Researcher: A binder at this site has to satisfy a chemically mixed surface, where acidic side chains, an arginine and aromatic rings are spread over helix, strand and loop. The target is a DUF952 domain-containing protein from Chloroflexota, possibly just one domain of it.

The target sequence is: MGIILHITSQATWEAARAAGSYQADTLATEGFIHCSTPTQVIGVANGRFRGQTGLTLLCIEETRVRAAVRYEDCDETGQQFPHIYGPLNLDAVTQALPFPPQADGTFALPPLVPSQRGDEAA

The starting nanobody, numbered sequentially along its chain, is: QVQLVESGGGLVQAGGSLRLSCAASGSTLPITLMGWYRQAPGKQREVVATSLDSGTTYYADSVKGRFTISRDNDKNTVDLQMNNLKPEDTADYYCRAAVRLPRGLVKHYWGQGTQVTVSS

Here is the predicted structure of the unmutated complex.
């Protein structure tokens, strides 16, 4: 119960903000949005996103997600990953952080700050 | 070990309706998700609708308001009522089920598919 993380492109995130909800491509193809805990996310980034630029890390407050969140191991890794079974409501996203690769193509976890409130948004 | 059997596909004129059915057999473990996916020629397979064991459903935007998923947890069946069909709904339709195994492992199974053709 806390912060879960999702790696996406900056372009996809900007489109989601304009549309009012986030629907990852995997929601269409697999039926859910893939997320990670803070301890899982760098392994995922290095394994699946190595060297990719233009990425954004979404910090999501799990208790604010309206769709069902289920922790599942779909790849027989021995780890259960959070999956969001529906569109992601944007008020669950507390931060959207630039997520560039390091010089060697691997990723480091940026500082995560829990959302305090959105009092200066407008 | 889990087998999924689809039925109900066929040829239908635009504006018509079809009902797809899928039955899962071969496992006593919980089936946490049942749903329908489709693949048109030359395209990626895409989700059409899913139903979680909780009763929560999801629909692709392209089918909202026209398709209805329903699930019978006692019979381990999932149906897809497809109304107001359009030529772009032409595809192979696949049933999918997710089974929760010990230690939180989830394994997904696919049916063989049933063809839906919508003619103008």
């Amino acid at each position: 119960m806390g912060i879960i993380l999702h790696i996406t492109s900056q372009a996809t995130w900007e489109a989601a903000r304009a549309a009012g909800s986030y629907q990852a491509d995997t929601l269409a193809t697999e039926g859910f949005i893939h997320c990670s805990t803070p301890t899982q996310v760098i392994g995922v980034a290095n394994g699946r996103f190595r060297g990719q630029t233009g990425l954004t890390l979404l910090c999501i407050e799990e208790t604010r997600v309206r769709a069902a969140v289920r922790y599942e191991d779909c790849d027989e890794t021995g780890q259960q990953f959070p999956h969001i079974y529906g569109p992601l409501n944007l008020d669950a996203v507390t931060q959207a952080l630039p997520f560039p690769p390091q010089a060697d193509g691997t990723f480091a976890l940026p500082p995560l700050v829990p959302s305090q409130r959105g009092d200066e948004a407008a | 070990q889990v087998q999924l059997v689809e039925s109900g596909g066929g040829l239908v004129q635009a504006g018509g309706s079809l009902r797809l059915s899928c039955a899962a057999s071969g496992s006593t473990l919980p089936i946490t998700l049942m749903g329908w996916y489709r693949q048109a020629p030359g395209k990626q397979r895409e989700v059409v609708a899913t139903s979680l064991d909780s009763g929560t459903t999801y629909y692709a935007d392209s089918v909202k308001g026209r398709f209805t998923i329903s699930r019978d947890n006692d019979k381990n069946t999932v149906d897809l009522q497809m109304n107001n069909l359009k030529p772009e709904d032409t595809a192979d339709y696949y049933c999918r089920a997710a089974v929760r195994l010990p230690r939180g492992l989830v394994k997904h199974y696919w049916g063989q598919g049933t063809q839906v053709t919508v003619s103008s």

Modeller: All the structures and outcomes here come from computation, with no experimental measurement. The starting nanobody has no reliably predicted position on the target. Each candidate is compared with the parent, meaning the best design so far, and every mutation is in the nanobody.

Researcher: What does His108→Leu in CDR3 do?

Modeller: It is expected to reduce affinity. An aliphatic side chain replaces a polar ring, but neither version docks convincingly, so contacts cannot explain the difference.

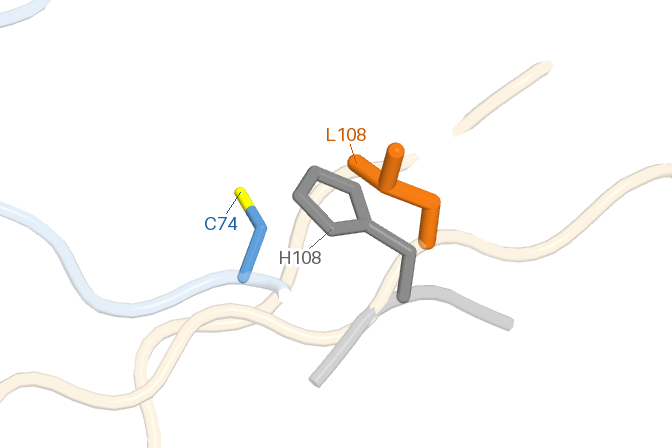
His108→Leu is shown near target Cys74, with the old side chain in gray, the new one in orange and the target in blue. Each close-up shows one of several predicted models, with close polar atoms joined by dashes; a bond that most other predictions lack is treated as absent in the text.

Researcher: And Val106→Leu, in the same loop?

Modeller: Predicted affinity is lower. The side chain is longer and still hydrophobic, and the binding mode remains uncertain.

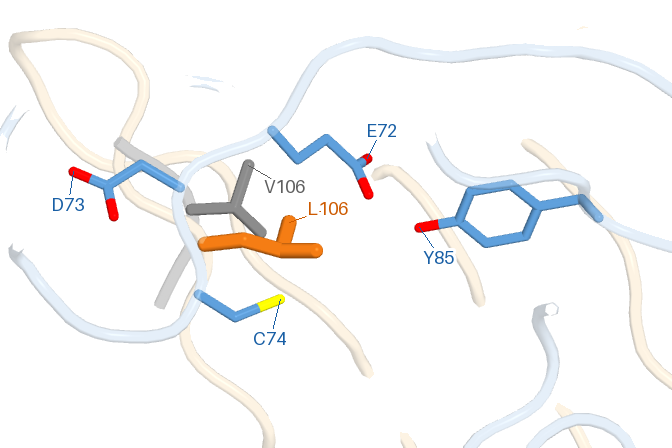
Val106→Leu is shown with target Glu72, Asp73, Cys74 and Tyr85.

Researcher: How does Arg103→Phe in CDR3 fare?

Modeller: This candidate is expected to reduce affinity. It trades a positive charge for an aromatic ring, with no dependable placement before or after to suggest why that matters.

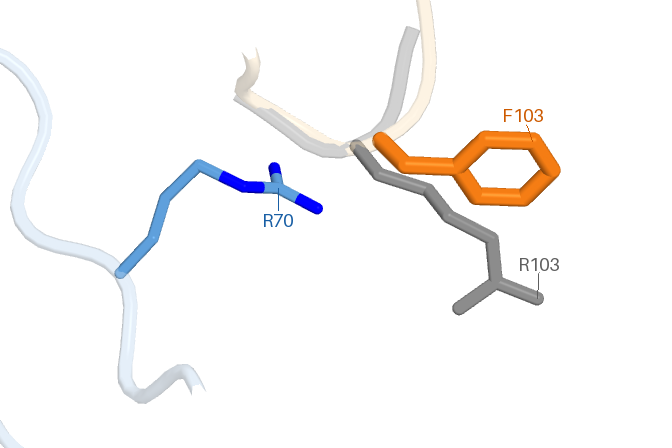
Arg103→Phe is shown near target Arg70, with the old binder laid onto the new pose.

Researcher: What about Arg96→Ser, at the base of CDR3?

Modeller: Predicted affinity is about the same. The docking is unresolved with either residue, and the parent keeps its arginine.

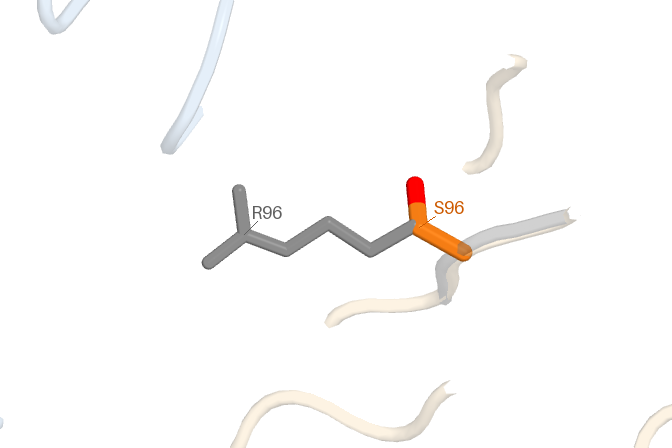
Arg96→Ser is shown with the old binder laid onto the new pose and no target residue close enough to draw.

Researcher: Suppose we have Leu33→Ile + Val106→Leu, in CDR1 and CDR3.

Modeller: The pair is expected to reduce affinity, and it leaves the orientation unsettled. Val106→Leu is unfavorable alone, so the part played by Ile33 is unclear.

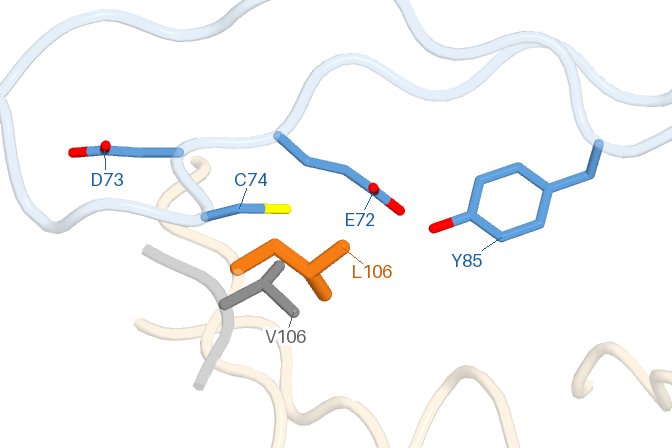
Val106→Leu is shown with target Glu72, Asp73, Cys74 and Tyr85.

Researcher: What happens with Leu29→Gly in CDR1?

Modeller: Predicted affinity is higher, and this becomes the parent. The nanobody now takes a credible position, although Gly29 has no persistent contact with the target. The benefit may be indirect, through removing bulk or allowing the loop a different shape.

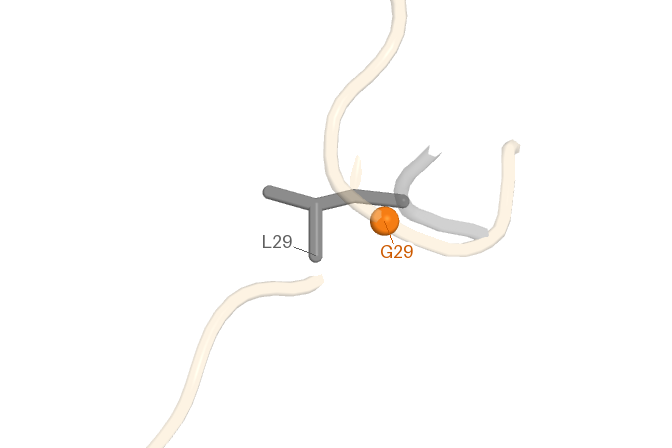
Leu29→Gly is shown with no target residue close enough to draw.

Researcher: How about Thr32→Asp + Arg100→Gln, in CDR1 and CDR3?

Modeller: Predicted affinity is far lower. In the parent, Thr32 has a backbone hydrogen bond with target Arg70, and Arg100 brushes target Tyr71 and Glu72. The candidate loses that well-defined docking. Both mutations shift the charge toward negative near an acidic residue, which might hurt, but their effects cannot be separated.

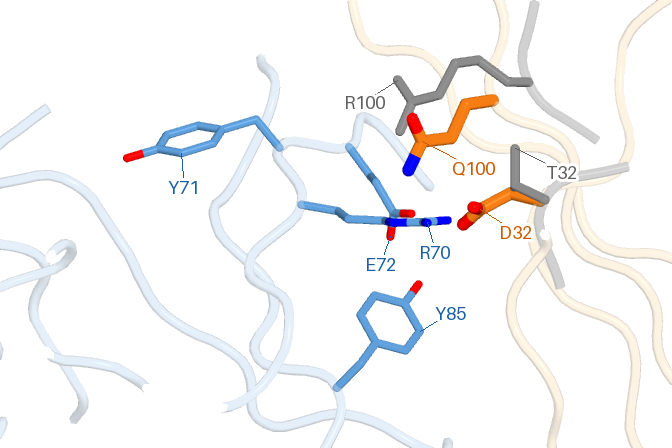
Thr32→Asp + Arg100→Gln is laid onto the parent's pose, with target Arg70, Tyr71, Glu72 and Tyr85.

Researcher: And Leu33→Ile by itself?

Modeller: That is expected to reduce affinity. Leu33 rests against target Tyr85, whereas with isoleucine the complex becomes uncertain. The two residues are the same size, so branching next to the backbone may be a poor fit here.

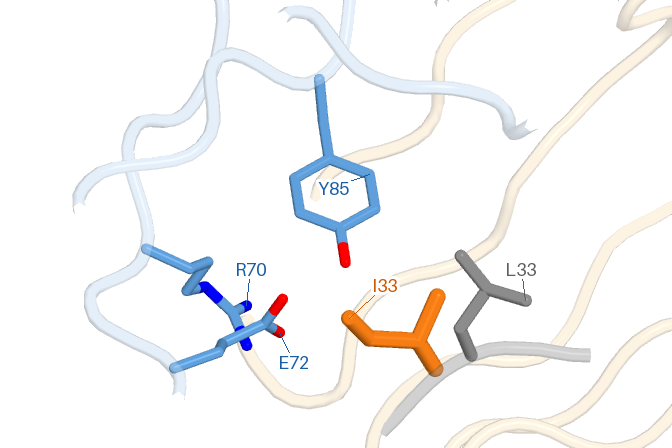
Leu33→Ile is shown with target Arg70, Glu72 and Tyr85.

Researcher: What does Thr32→Gln give?

Modeller: A large drop in predicted affinity. The parent has the backbone hydrogen bond to target Arg70, while the candidate has no trustworthy placement. Both substitutions at 32 occur in much poorer designs, so threonine may help hold the loop in shape for that bond.

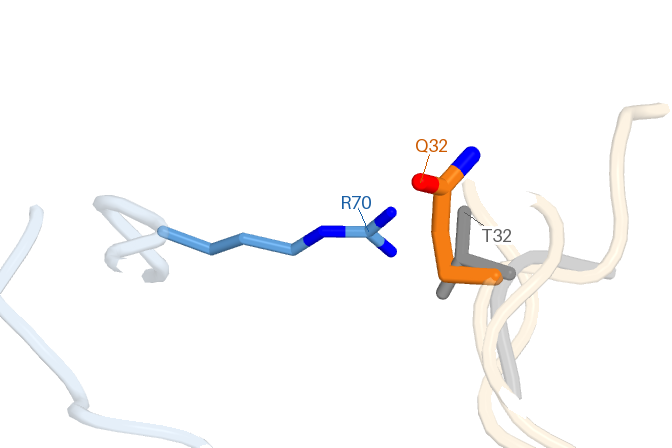
Thr32→Gln is laid onto the parent's pose, with target Arg70.

Researcher: In CDR2, what comes of Ser54→Asp + Thr56→Asn?

Modeller: Together they are expected to enhance affinity, and both carry forward. Ser54 only grazes target Arg70, but Asp54 forms a salt bridge with it. Thr56 has no lasting contact, while Asn56 lies against target Ala68. These gains plausibly outweigh a lost backbone hydrogen bond between binder Arg103 and target Gln80, though neither mutation can take the credit alone.

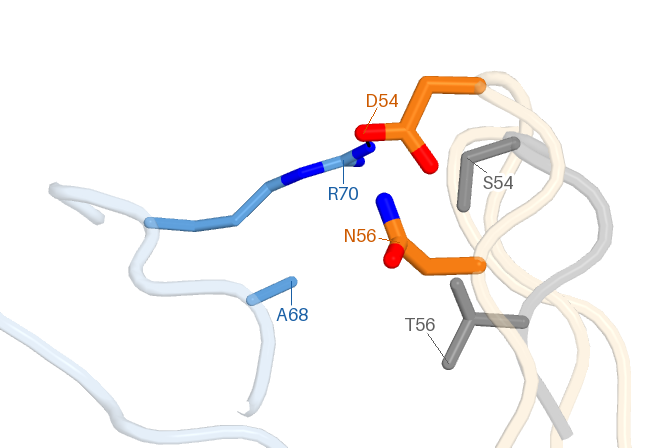
Ser54→Asp + Thr56→Asn is shown with target Ala68 and Arg70.

Researcher: What about Tyr58→Phe, also in CDR2?

Modeller: Predicted affinity is essentially unchanged, so tyrosine stays. Either ring sits against target Leu27, Gly86 and Pro87, suggesting that the hydroxyl adds little on this mostly nonpolar patch.

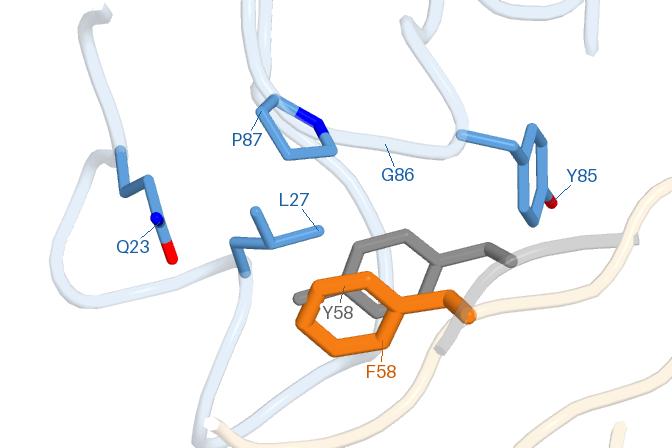
Tyr58→Phe is shown with target Gln23, Leu27, Tyr85, Gly86 and Pro87.

Researcher: And Asp54→Asn + Lys107→Arg, in CDR2 and CDR3?

Modeller: This is expected to reduce affinity sharply. In the parent, Asp54 pairs with target Arg70 and Lys107 has no regular partner. The candidate no longer docks reliably. A neutral amide cannot form that salt bridge, which is a likely cause, although Arg107 may contribute.

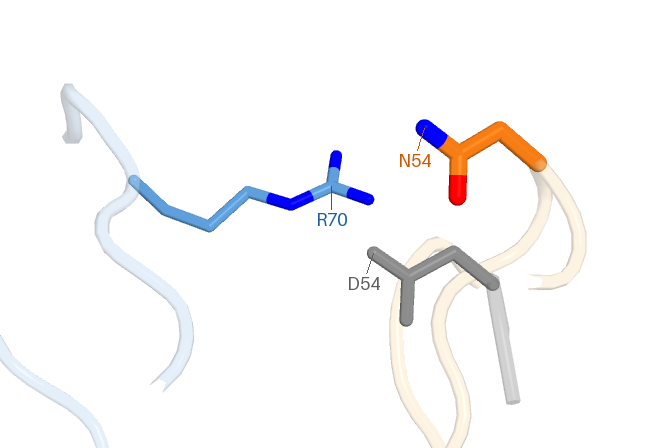
Asp54→Asn is shown with target Arg70.

Researcher: How does the neighboring Asp53→Thr do?

Modeller: Predicted affinity falls steeply. Asp53 also makes a salt bridge with target Arg70, and with threonine the binding mode becomes doubtful. Asp54 is still present, so it apparently cannot stand in for its neighbor.

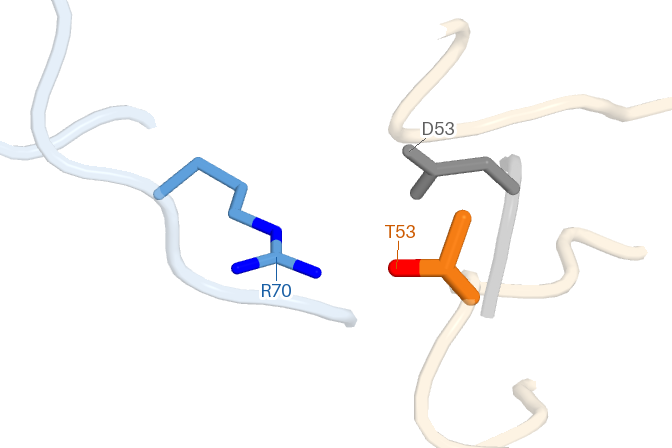
Asp53→Thr is shown with target Arg70.

Researcher: Back in CDR3, what does His108→Phe do?

Modeller: It is expected to enhance affinity, and the candidate becomes the parent. His108 only skims target Phe32, Cys74 and Tyr85, whereas Phe108 packs against Phe32. Binder Arg100 also gains a hydrogen bond to the backbone of target Tyr71. Since leucine is unfavorable here, aromatic shape may matter beyond hydrophobicity, though that comparison involves a different, poorly docked parent.

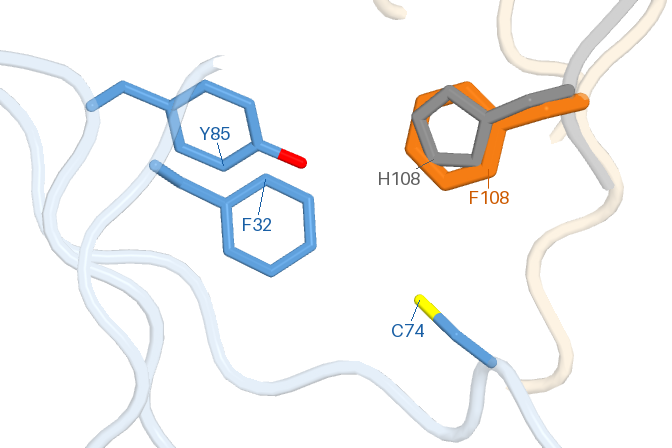
His108→Phe is shown with target Phe32, Cys74 and Tyr85.

Researcher: What is the effect of Arg96→Gln?

Modeller: There is little change in predicted affinity, and the parent stands. Arg96 hydrogen-bonds to the backbone of target Glu30, while Gln96 holds no contact. Binder Arg103 regains its backbone hydrogen bond with target Gln80, which may compensate.

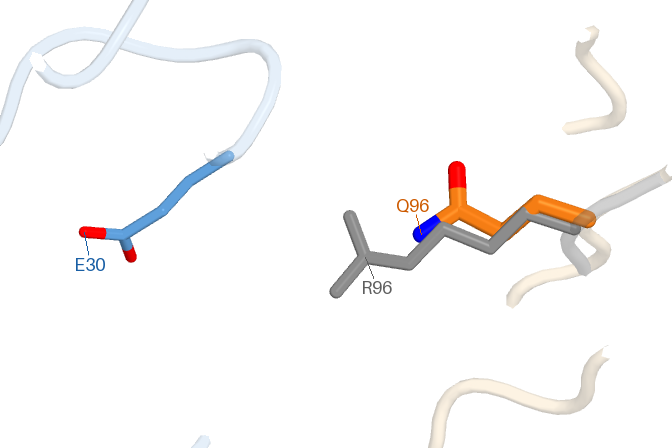
Arg96→Gln is shown with target Glu30.

Researcher: And Arg100→His?

Modeller: Predicted affinity is much lower. Arg100 hydrogen-bonds to target Gln80 and the Tyr71 backbone, and the shorter histidine keeps neither bond. Binder Thr32 and Leu52 also lose their contacts with target Arg70, and Asn56 leaves target Ala68. New contacts from binder Tyr58 to target Ala28 and binder Arg103 to target Gln80 do not make up for this. Arginine's reach may help seat the whole interface.

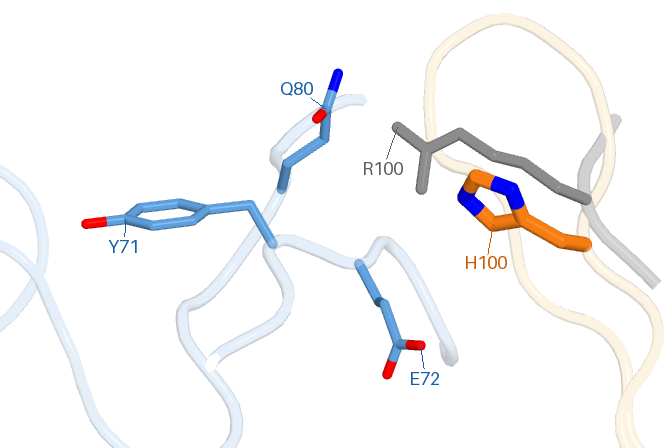
Arg100→His is shown with target Tyr71, Glu72 and Gln80.

Researcher: What about Leu33→Ala + Ala98→His, in CDR1 and CDR3?

Modeller: The combination is expected to enhance affinity, and both mutations are kept. Position 33 gives up its contact with target Tyr85, while position 98, previously without a stable partner, now packs against that ring and hydrogen-bonds to the residue. Framework Glu46 also comes to rest on target Ala28. Alanine may make room for histidine, but neither is assessed alone.

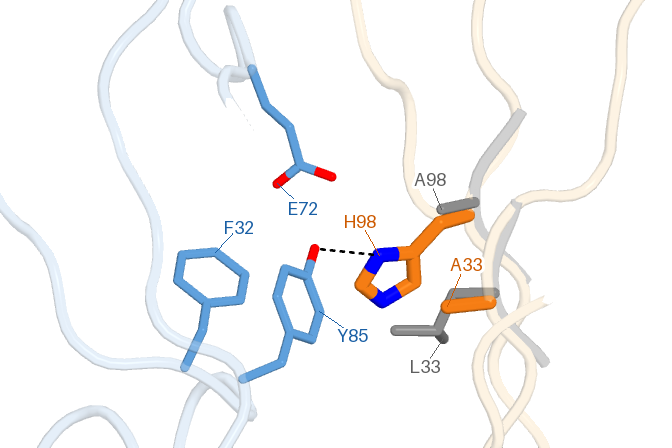
Leu33→Ala + Ala98→His is shown with target Phe32, Glu72 and Tyr85.

Researcher: Which design is best overall?

Modeller: That last candidate, which carries Leu29→Gly + Leu33→Ala + Ser54→Asp + Thr56→Asn + Ala98→His + His108→Phe. Its predicted affinity is far higher than the starting design's, and its interface is modelled with confidence.

Its sequence is: QVQLVESGGGLVQAGGSLRLSCAASGSTGPITAMGWYRQAPGKQREVVATSLDDGNTYYADSVKGRFTISRDNDKNTVDLQMNNLKPEDTADYYCRAHVRLPRGLVKFYWGQGTQVTVSS

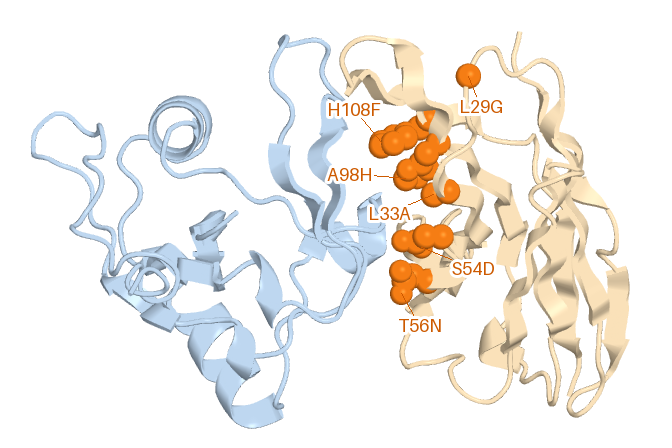
The final complex is shown with the target in pale blue, the binder in pale orange and the side chains that differ from the start as orange spheres.

Researcher: So what does this target want from a binder?

Modeller: The predictions favor surrounding target Arg70 with acidic side chains at binder positions 53 and 54, the backbone of Thr32 and packing from Leu52. They favor a long hydrogen-bond donor, arginine, at 100 for target Gln80. They also favor rings: tyrosine or phenylalanine at 58 over target Leu27, Gly86 and Pro87, phenylalanine at 108 against target Phe32 and Cys74, and histidine at 98 for target Tyr85, paired with alanine at 33. Glycine is preferred to leucine at 29, apparently for indirect reasons.

In the final model, binder Gly104 and Val106 make backbone hydrogen bonds with target Asp73, and Lys107 forms a salt bridge with target Glu76. The framework takes part too, with Tyr37, Glu46 and Val47 meeting the target helix at Ala28 and Glu30, and Asp61 reaching target Gln23. These contacts are largely untested by mutation, while binder Arg96 appears replaceable.

The predictions argue against removing the CDR2 charges, shortening Arg100, replacing Thr32 or putting isoleucine at 33. With less certainty, they also disfavor phenylalanine at 103 and leucine at 106 or 108.